Interviewer: The target is a polyketide cyclase/dehydrase from Jannaschia helgolandensis, or possibly one domain of it, and the binder is an 89-residue minibinder.

The target sequence: MRSAWDDRKGTTMWQQTPATPECSRSRCKIIPIGIQATAEKVYDFASVPRNLPVWAPNFAKAVSATENGWVVETEEGPAAIEFAPRNGLGVLDHWGRLPDGAKFFSPMRVVPDGDASVLSFTLFRQDGWDDDRLASDAALVQVDLDQLKAHLST

The starting binder: SEEEEELFKELFEFIKLMEEAMKNLGKMSKEEQKEAYREASKKFFRLVEKIREFASENPDKEAALKLFRAMRKVYKYYRLFRRLLRLSQ

In silico complex, binder last:
Amino acid sequence: MRSAWDDRKGTTMWQQTPATPECSRSRCKIIPIGIQATAEKVYDFASVPRNLPVWAPNFAKAVSATENGWVVETEEGPAAIEFAPRNGLGVLDHWGRLPDGAKFFSPMRVVPDGDASVLSFTLFRQDGWDDDRLASDAALVQVDLDQLKAHLST
Amino acid sequence: SEEEEELFKELFEFIKLMEEAMKNLGKMSKEEQKEAYREASKKFFRLVEKIREFASENPDKEAALKLFRAMRKVYKYYRLFRRLLRLSQ
């Protein structure tokens, strides 16, 4: 997700810096989960936006198609959601727009691990989030991923 | 199951705790607000952990799904409480 700091003319406080103590606050949480199903099976299920209410009921009450993508009914109102084009690389990235105009980007990937797979979800810190908000949203993402695992594991 | 019923009771109690805290917010000092927030956060993460442990150990997938879906309301109340705390700053 691009923030206001990407839009500024000239250099912001985000100019290149060494990998040093200046980067003390987490910008994201990467949430992995192992699933007892092949990466192909996981991809085939999770890449279909209509399946969101099955594995992400904390986010998605319902999903409907539109001319330009998908609308997900959430507790905060309808969110426009777009998924990465279908691919053979396990890329399940998606982005959304909330009713107030806020945008978010959720990188999501699945890779094989023998006959099983590992899926990862990146939760980016949004503007105004403190550490507790990032941690609590990550906890709910973890709960949703547990549901995905339970649904797909045999 | 008894475990499922106990977890639902804890979820209900947490929602009641959030409702009471929000009702009394204007009567709290800033230090009392910080303590209420710390307690709410601790209970919220403990509930998440308990539900995930129940789901991982329990063959009854329907019970686990009911608890996961109930977490949506728990989180809604927790977020509302946090939002109101920030507005009272």
């Amino acid at each position: 997700m691009r923030s206001a700091w990407d839009d500024r003319k000239g250099t912001t406080m985000w100019q290149q810096t060494p990998a040093t103590p200046e980067c003390s606050r987490s910008r994201c949480k990467i949430i992995p989960i192992g699933i007892q199903a092949t990466a192909e099976k996981v991809y085939d299920f999770a890449s279909v936006p209509r399946n969101l209410p099955v594995w992400a009921p904390n986010f998605a009450k319902a999903v409907s198609a539109t001319e330009n993508g998908w609308v997900v009914e959430t507790e905060e109102g309808p969110a426009a959601i777009e998924f990465a084009p279908r691919n053979g690389l396990g890329v399940l990235d998606h982005w959304g727009r909330l009713p107030d105009g806020a945008k978010f980007f959720s990188p999501m990937r699945v890779v094989p691990d023998g006959d099983a797979s590992v899926l990862s979800f990146t939760l980016f810190r949004q503007d105004g989030w403190d550490d507790d908000r990032l941690a609590s949203d990550a906890a709910l993402v973890q709960v949703d991923l547990d549901q995905l695992k339970a649904h797909l594991s045999t | 199951s008894e475990e499922e019923e106990e977890l639902f009771k804890e979820l209900f109690e947490f929602i009641k705790l959030m409702e009471e805290a929000m009702k009394n917010l204007g009567k709290m000092s800033k230090e009392e607000q910080k303590e209420a927030y710390r307690e709410a956060s601790k209970k919220f993460f403990r509930l998440v952990e308990k539900i995930r442990e129940f789901a991982s150990e329990n063959p009854d997938k329907e019970a686990a799904l009911k608890l996961f879906r109930a977490m949506r309301k728990v989180y809604k109340y927790y977020r509302l409480f946090r939002r109101l705390l920030r507005l009272s700053q």

Where do they meet?

Designer: The binder's second and third helices lie against a helical stretch of the target, roughly Asp132 to His151, and loops carrying Pro57, Asn58, Glu75 and Asp130. The site mixes nonpolar side chains with many acidic ones. All structures and changes in binding here are computed, not measured.

Interviewer: The first step is F45N, in the binder's second helix. Is it predicted to gain binding?

Designer: No, it loses binding. Phe45 rests on the target's Ala135, Ser136 and Ala139, whereas with asparagine the complex cannot be modelled reliably. A short, polar amide is probably a poor cover for that patch.

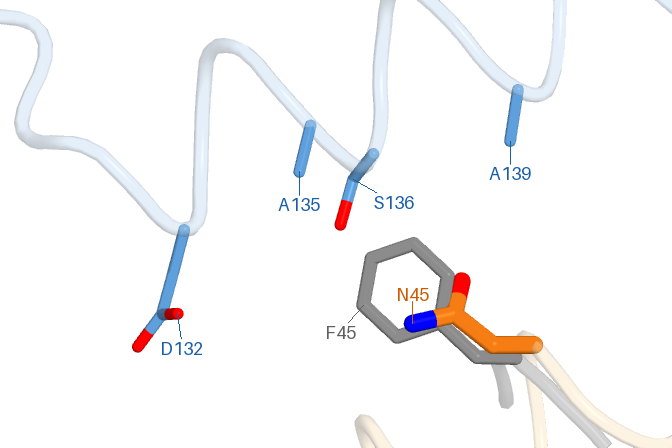
F45N near the target's Asp132, Ala135, Ser136 and Ala139, with the old side chain gray, the new one orange and target residues blue. These views use one predicted model apiece and draw its polar contacts as dashes; some don't hold up in repeat predictions, and the text doesn't count them.

Interviewer: Up, down or flat: predicted binding after R52M, in the same helix?

Designer: Sharply down. Arg52 lies along the target's Gln142 and Val143 and forms a salt bridge with Asp146. Methionine yields no dependable arrangement. It is long but uncharged, which suggests the charge pairing matters.

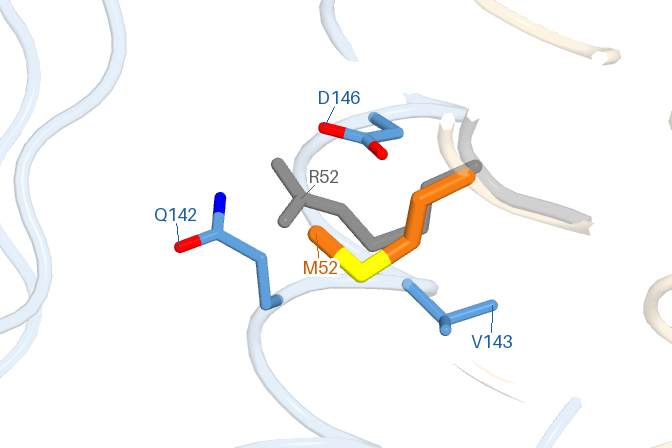
R52M laid onto the earlier design's pose, beside the target's Gln142, Val143 and Asp146.

Interviewer: Compared with the best design so far, does Y75L, in the third helix, improve predicted binding?

Designer: No, it declines. Tyr75 hydrogen-bonds to the target's Ser136 and Asp137 while leaning on Leu140. Leucine touches Leu140 and Val143 but has no hydroxyl, and the binder shifts. Nonpolar contact alone apparently cannot replace those bonds.

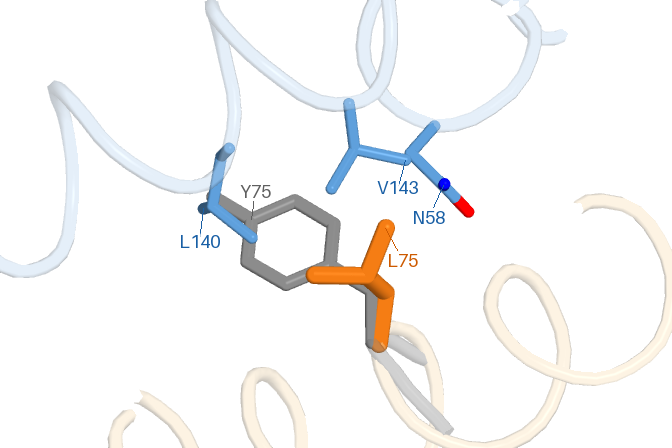
Y75L, with the old binder laid onto the new pose, near the target's Asn58, Leu140 and Val143.

Interviewer: A colleague expects R79M, a turn further along, to bind more poorly. Is that the prediction?

Designer: Yes, much more poorly. Arg79 pairs with the target's Glu76 but also sits near the like-charged Arg133. With methionine, no trustworthy placement emerges. Losing the attraction may outweigh relieving the repulsion, so the starting design stays.

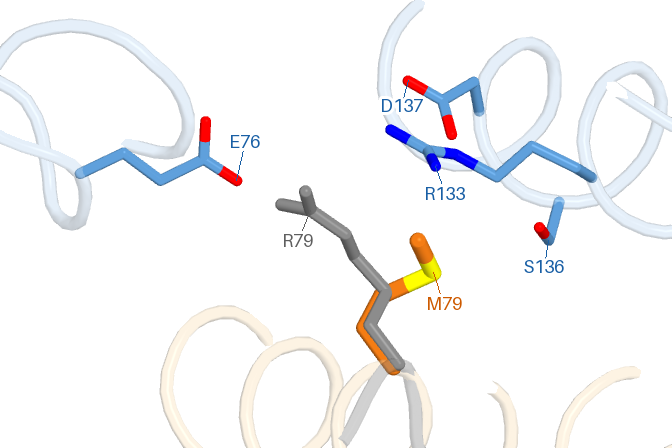
R79M laid onto the earlier design's pose, near the target's Glu76, Arg133, Ser136 and Asp137.

Interviewer: Should R86K, near the end of the third helix, count as a predicted gain in binding?

Designer: Yes, it gains, and the substitution is carried forward. Both side chains are positive and only graze the target's Gly128, so the contacts don't explain the improvement.

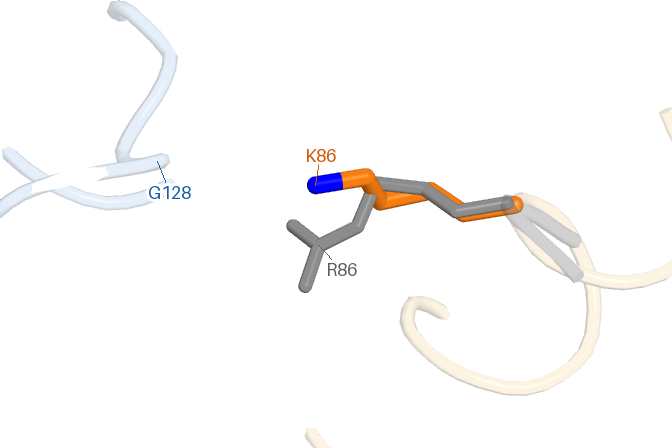
R86K beside the target's Gly128.

Interviewer: With F45H, is modelled binding up, down or flat?

Designer: Down. Histidine keeps phenylalanine's contact with the target's Ala135 and Ser136 but loses Ala139, and the binder's Tyr75 loses its hydrogen bond to Ser136. The smaller, more polar ring seems to cover the alanines less well.

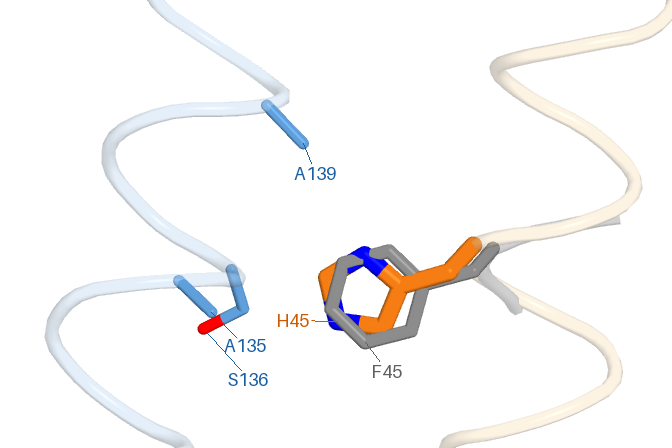
F45H facing the target's Ala135, Ser136 and Ala139.

Interviewer: Does M71F, in the third helix, improve on the best design so far?

Designer: Yes, predicted binding improves, and Phe71 joins Lys86. Methionine only brushes the target's Asn58 and Leu140, while phenylalanine settles against Leu140 and Val143. Filling that nonpolar space plausibly outweighs the contacts lost elsewhere, including those of the binder's Phe44 with Leu140 and Phe45 with Ala139.

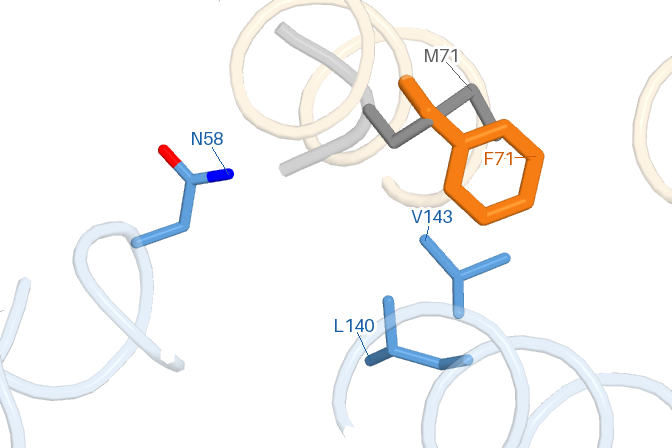
M71F near the target's Asn58, Leu140 and Val143.

Interviewer: Is my colleague right that K76R, also in the third helix, should weaken binding?

Designer: No, predicted binding is comparable. Lysine and arginine each lie against the target's Glu75 and form a salt bridge with it, so either positive group seems to serve here. Lys76 stays.

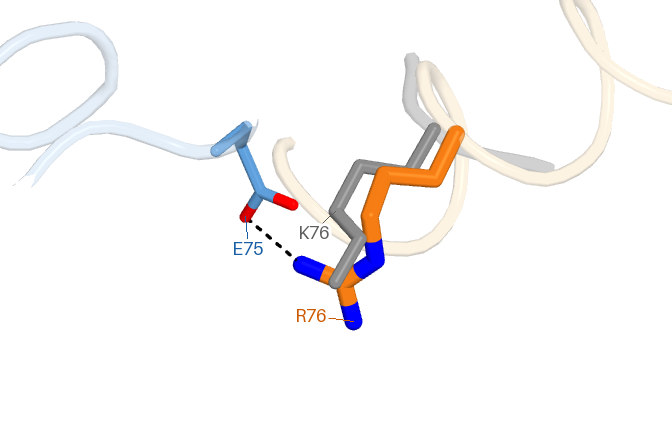
K76R beside the target's Glu75.

Interviewer: Would R82Y, late in the third helix, be a gain-of-binding substitution?

Designer: Yes, the predicted gain is large, and it is kept. Arg82 forms salt bridges with the target's Asp130 and Asp132. Tyrosine instead rests on Asp130 and hydrogen-bonds to it. Further away, the binder's Arg72 gains hydrogen bonds to the target's Asn58 and Trp55 backbone, plus a salt bridge with Asp144. The benefit may therefore come partly from a better fit across the interface.

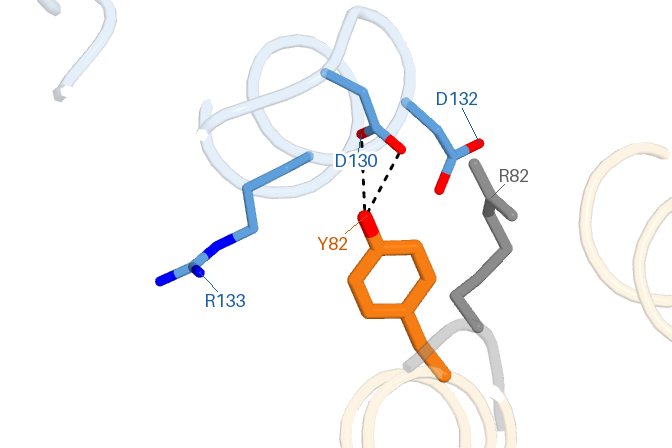
R82Y near the target's Asp130, Asp132 and Arg133.

Interviewer: Which way does predicted binding go after K61L, early in the third helix: up, down or flat?

Designer: Far down. The binder's Lys61 touches the target's Ala150 and hydrogen-bonds to its backbone. Leucine keeps the touch but cannot make that bond, which may help anchor this end. The binder's Arg72 also lets go of Trp55, Asp144 and Gln147.

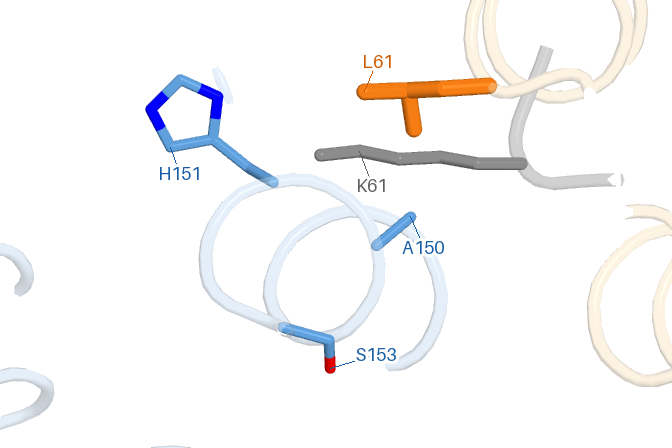
K61L near the target's Ala150, His151 and Ser153.

Interviewer: Now that the best design so far includes Phe71 and Tyr82, does F45H improve binding?

Designer: No, the predicted decline is steep. In this design Phe45 again spans the target's Ala135, Ser136 and Ala139, while histidine reaches only Ala135. The binder's Arg72 loses its bonds to Trp55, Asn58 and Asp144, so poorer coverage here may unsettle distant contacts.

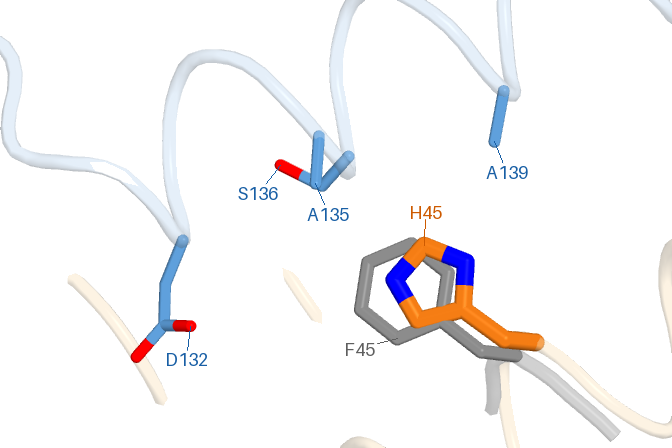
F45H near the target's Asp132, Ala135, Ser136 and Ala139.

Interviewer: My colleague thinks K61Y binds more poorly than the best design so far. Do the predictions agree?

Designer: Yes, by a wide margin. Tyrosine touches the target's Gln147, Ala150 and His151 and hydrogen-bonds to the Val54 backbone. But lysine's bond to Ala150 goes, as do the binder's Arg72 bonds to Trp55 and Asn58. As with leucine, a slender, charged side chain seems to suit the spot better, even though tyrosine touches more.

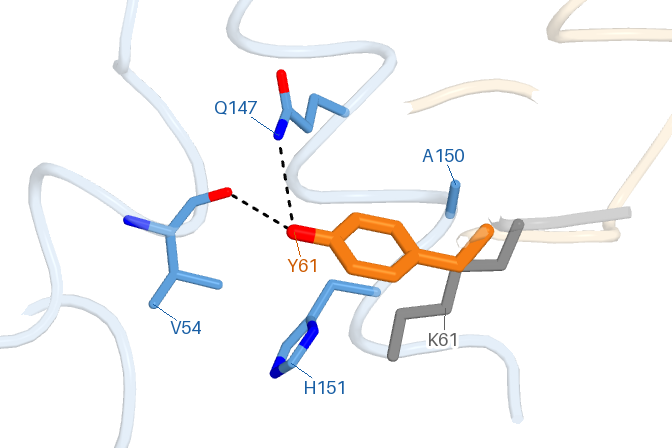
K61Y, with the old binder laid onto the new pose, near the target's Val54, Gln147, Ala150 and His151.

Interviewer: On the present design, should K76R be considered a predicted gain?

Designer: No, it loses heavily. Lys76 now only skims the target's Asn58 and Glu75. Arginine forms a salt bridge with Glu75, but the binder's Arg72 loses its bonds to Trp55, Asn58 and Asp144. This substitution is neutral before Arg72 has those bonds, so the new bridge may compete with them.

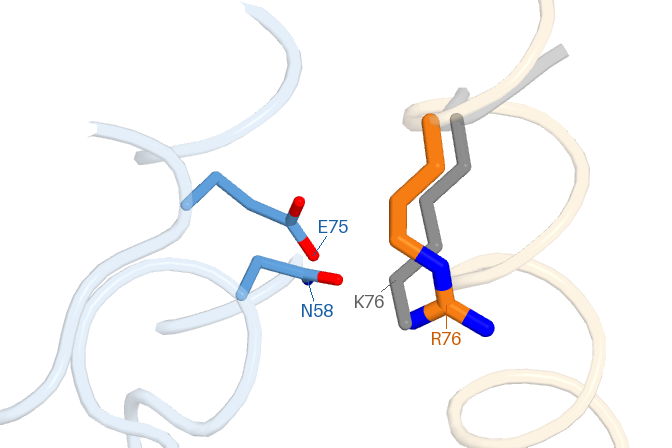
K76R near the target's Asn58 and Glu75.

Interviewer: For F68P, within the third helix, is the prediction up, down or flat?

Designer: Down, by a lot. Phe68 lies across the target's Val143, Asp146 and Gln147. Proline loses Asp146, and the binder's Arg72 loses its hydrogen bonds to Trp55 and Asn58. Proline offers less surface and lacks the backbone hydrogen a helix needs, and both could contribute.

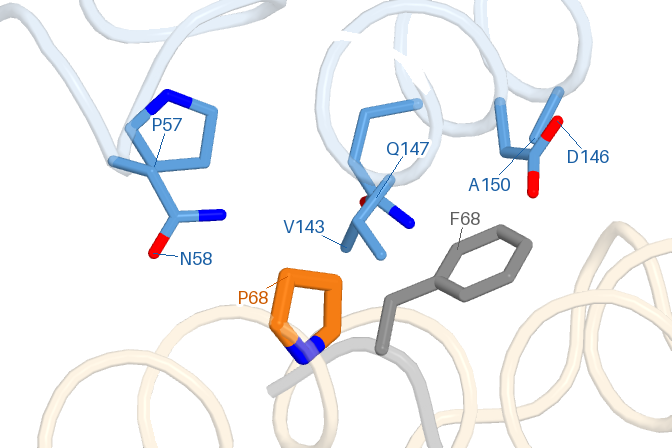
F68P near the target's Pro57, Asn58, Val143, Asp146, Gln147 and Ala150.

Interviewer: Compared with the best design so far, does F45L improve modelled binding?

Designer: No, it falls markedly. Leucine keeps only the target's Ala135, giving up Ser136 and Ala139. The binder's Tyr37 also loses its hydrogen bond to Asp132, and Arg72 its bonds to Trp55 and Asn58. Taken with asparagine and histidine, this suggests the patch needs a side chain that is broad as well as nonpolar.

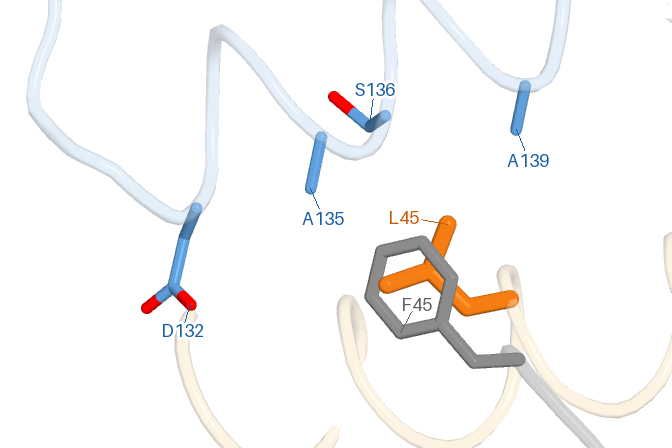
F45L near the target's Asp132, Ala135, Ser136 and Ala139.

Interviewer: Is F68T expected to bind more poorly, as my colleague suspects?

Designer: Yes, your colleague is right. Threonine touches the target's Pro57, Val143 and Gln147 and hydrogen-bonds to Gln147. Like proline, though, it loses phenylalanine's contact with Asp146, and the binder's Arg72 comes away from Trp55 and Pro57. The added bond apparently cannot make up for the missing ring.

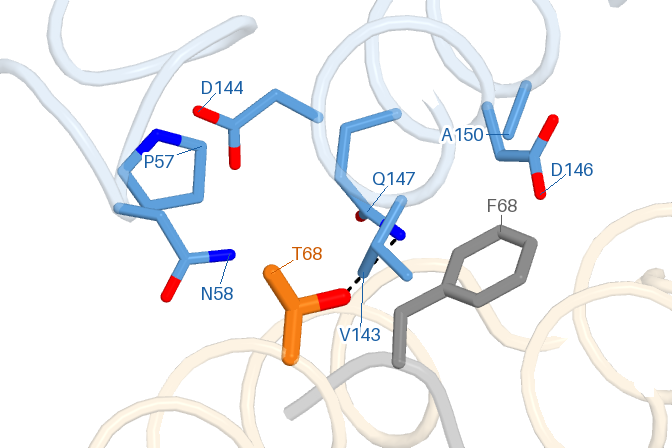
F68T near the target's Pro57, Asn58, Val143, Asp144, Asp146 and Gln147.

Interviewer: Does Y82P count as a gain in predicted binding?

Designer: No, it is a loss. Tyrosine's hydrogen bond and close fit to the target's Asp130 disappear, and proline makes no lasting contact. The binder's Arg72 again loses its bonds to Trp55 and Asn58. Proline probably lacks the reach, and may also distort the helix.

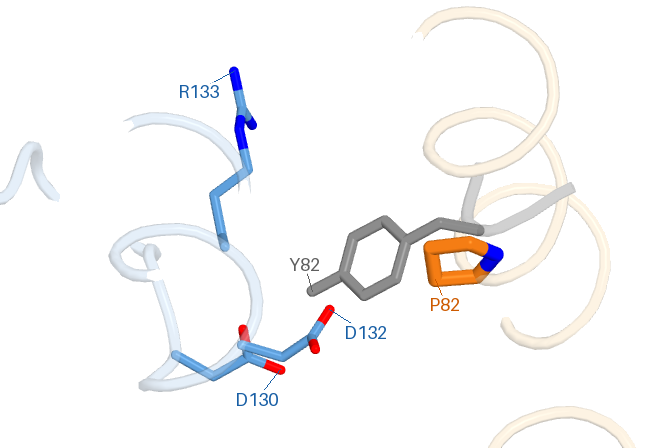
Y82P near the target's Asp130, Asp132 and Arg133.

Interviewer: Which design comes out best overall?

Designer: The one carrying R86K, M71F and R82Y. It is predicted to bind far better than the start, and its interface is modelled with confidence. In that complex, Lys86 also forms a salt bridge with the target's Asp130.

The final sequence: SEEEEELFKELFEFIKLMEEAMKNLGKMSKEEQKEAYREASKKFFRLVEKIREFASENPDKEAALKLFRAFRKVYKYYRLFYRLLKLSQ

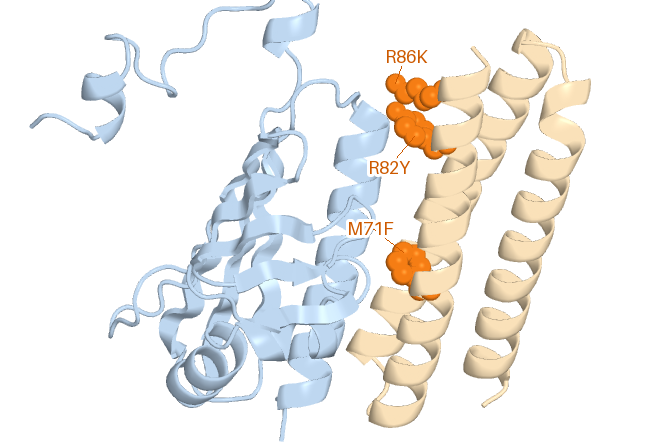
The whole final complex, with the target pale blue, the binder pale orange and the side chains changed by R86K, M71F and R82Y as orange spheres.

Interviewer: What does this target want from a binder?

Designer: The predictions favor aromatic rings along the target's helix: the binder's Phe45 over Ala135, Ser136 and Ala139, and Phe68 and Phe71 around Val143. Near the target's aspartates they favor tyrosines, which combine a ring with a hydrogen bond, with Tyr75 at Asp137 and Tyr82 at Asp130.

They also favor long, positive side chains on the binder: Arg52 for the target's Asp146, Lys61 for the Ala150 backbone, Arg79 over methionine, and lysine at 76 and 86. The binder's Arg72, reaching the target's Trp55, Asn58 and Asp144, looks central too. That is an inference, since it is never substituted, but every setback after R82Y loosens its hold.

The predictions argue against shrinking the rings, removing the charge at 52, 61 or 79, and putting proline in the third helix. They also caution against valuing a new contact alone, because an extra hydrogen bond or salt bridge can come with larger losses elsewhere.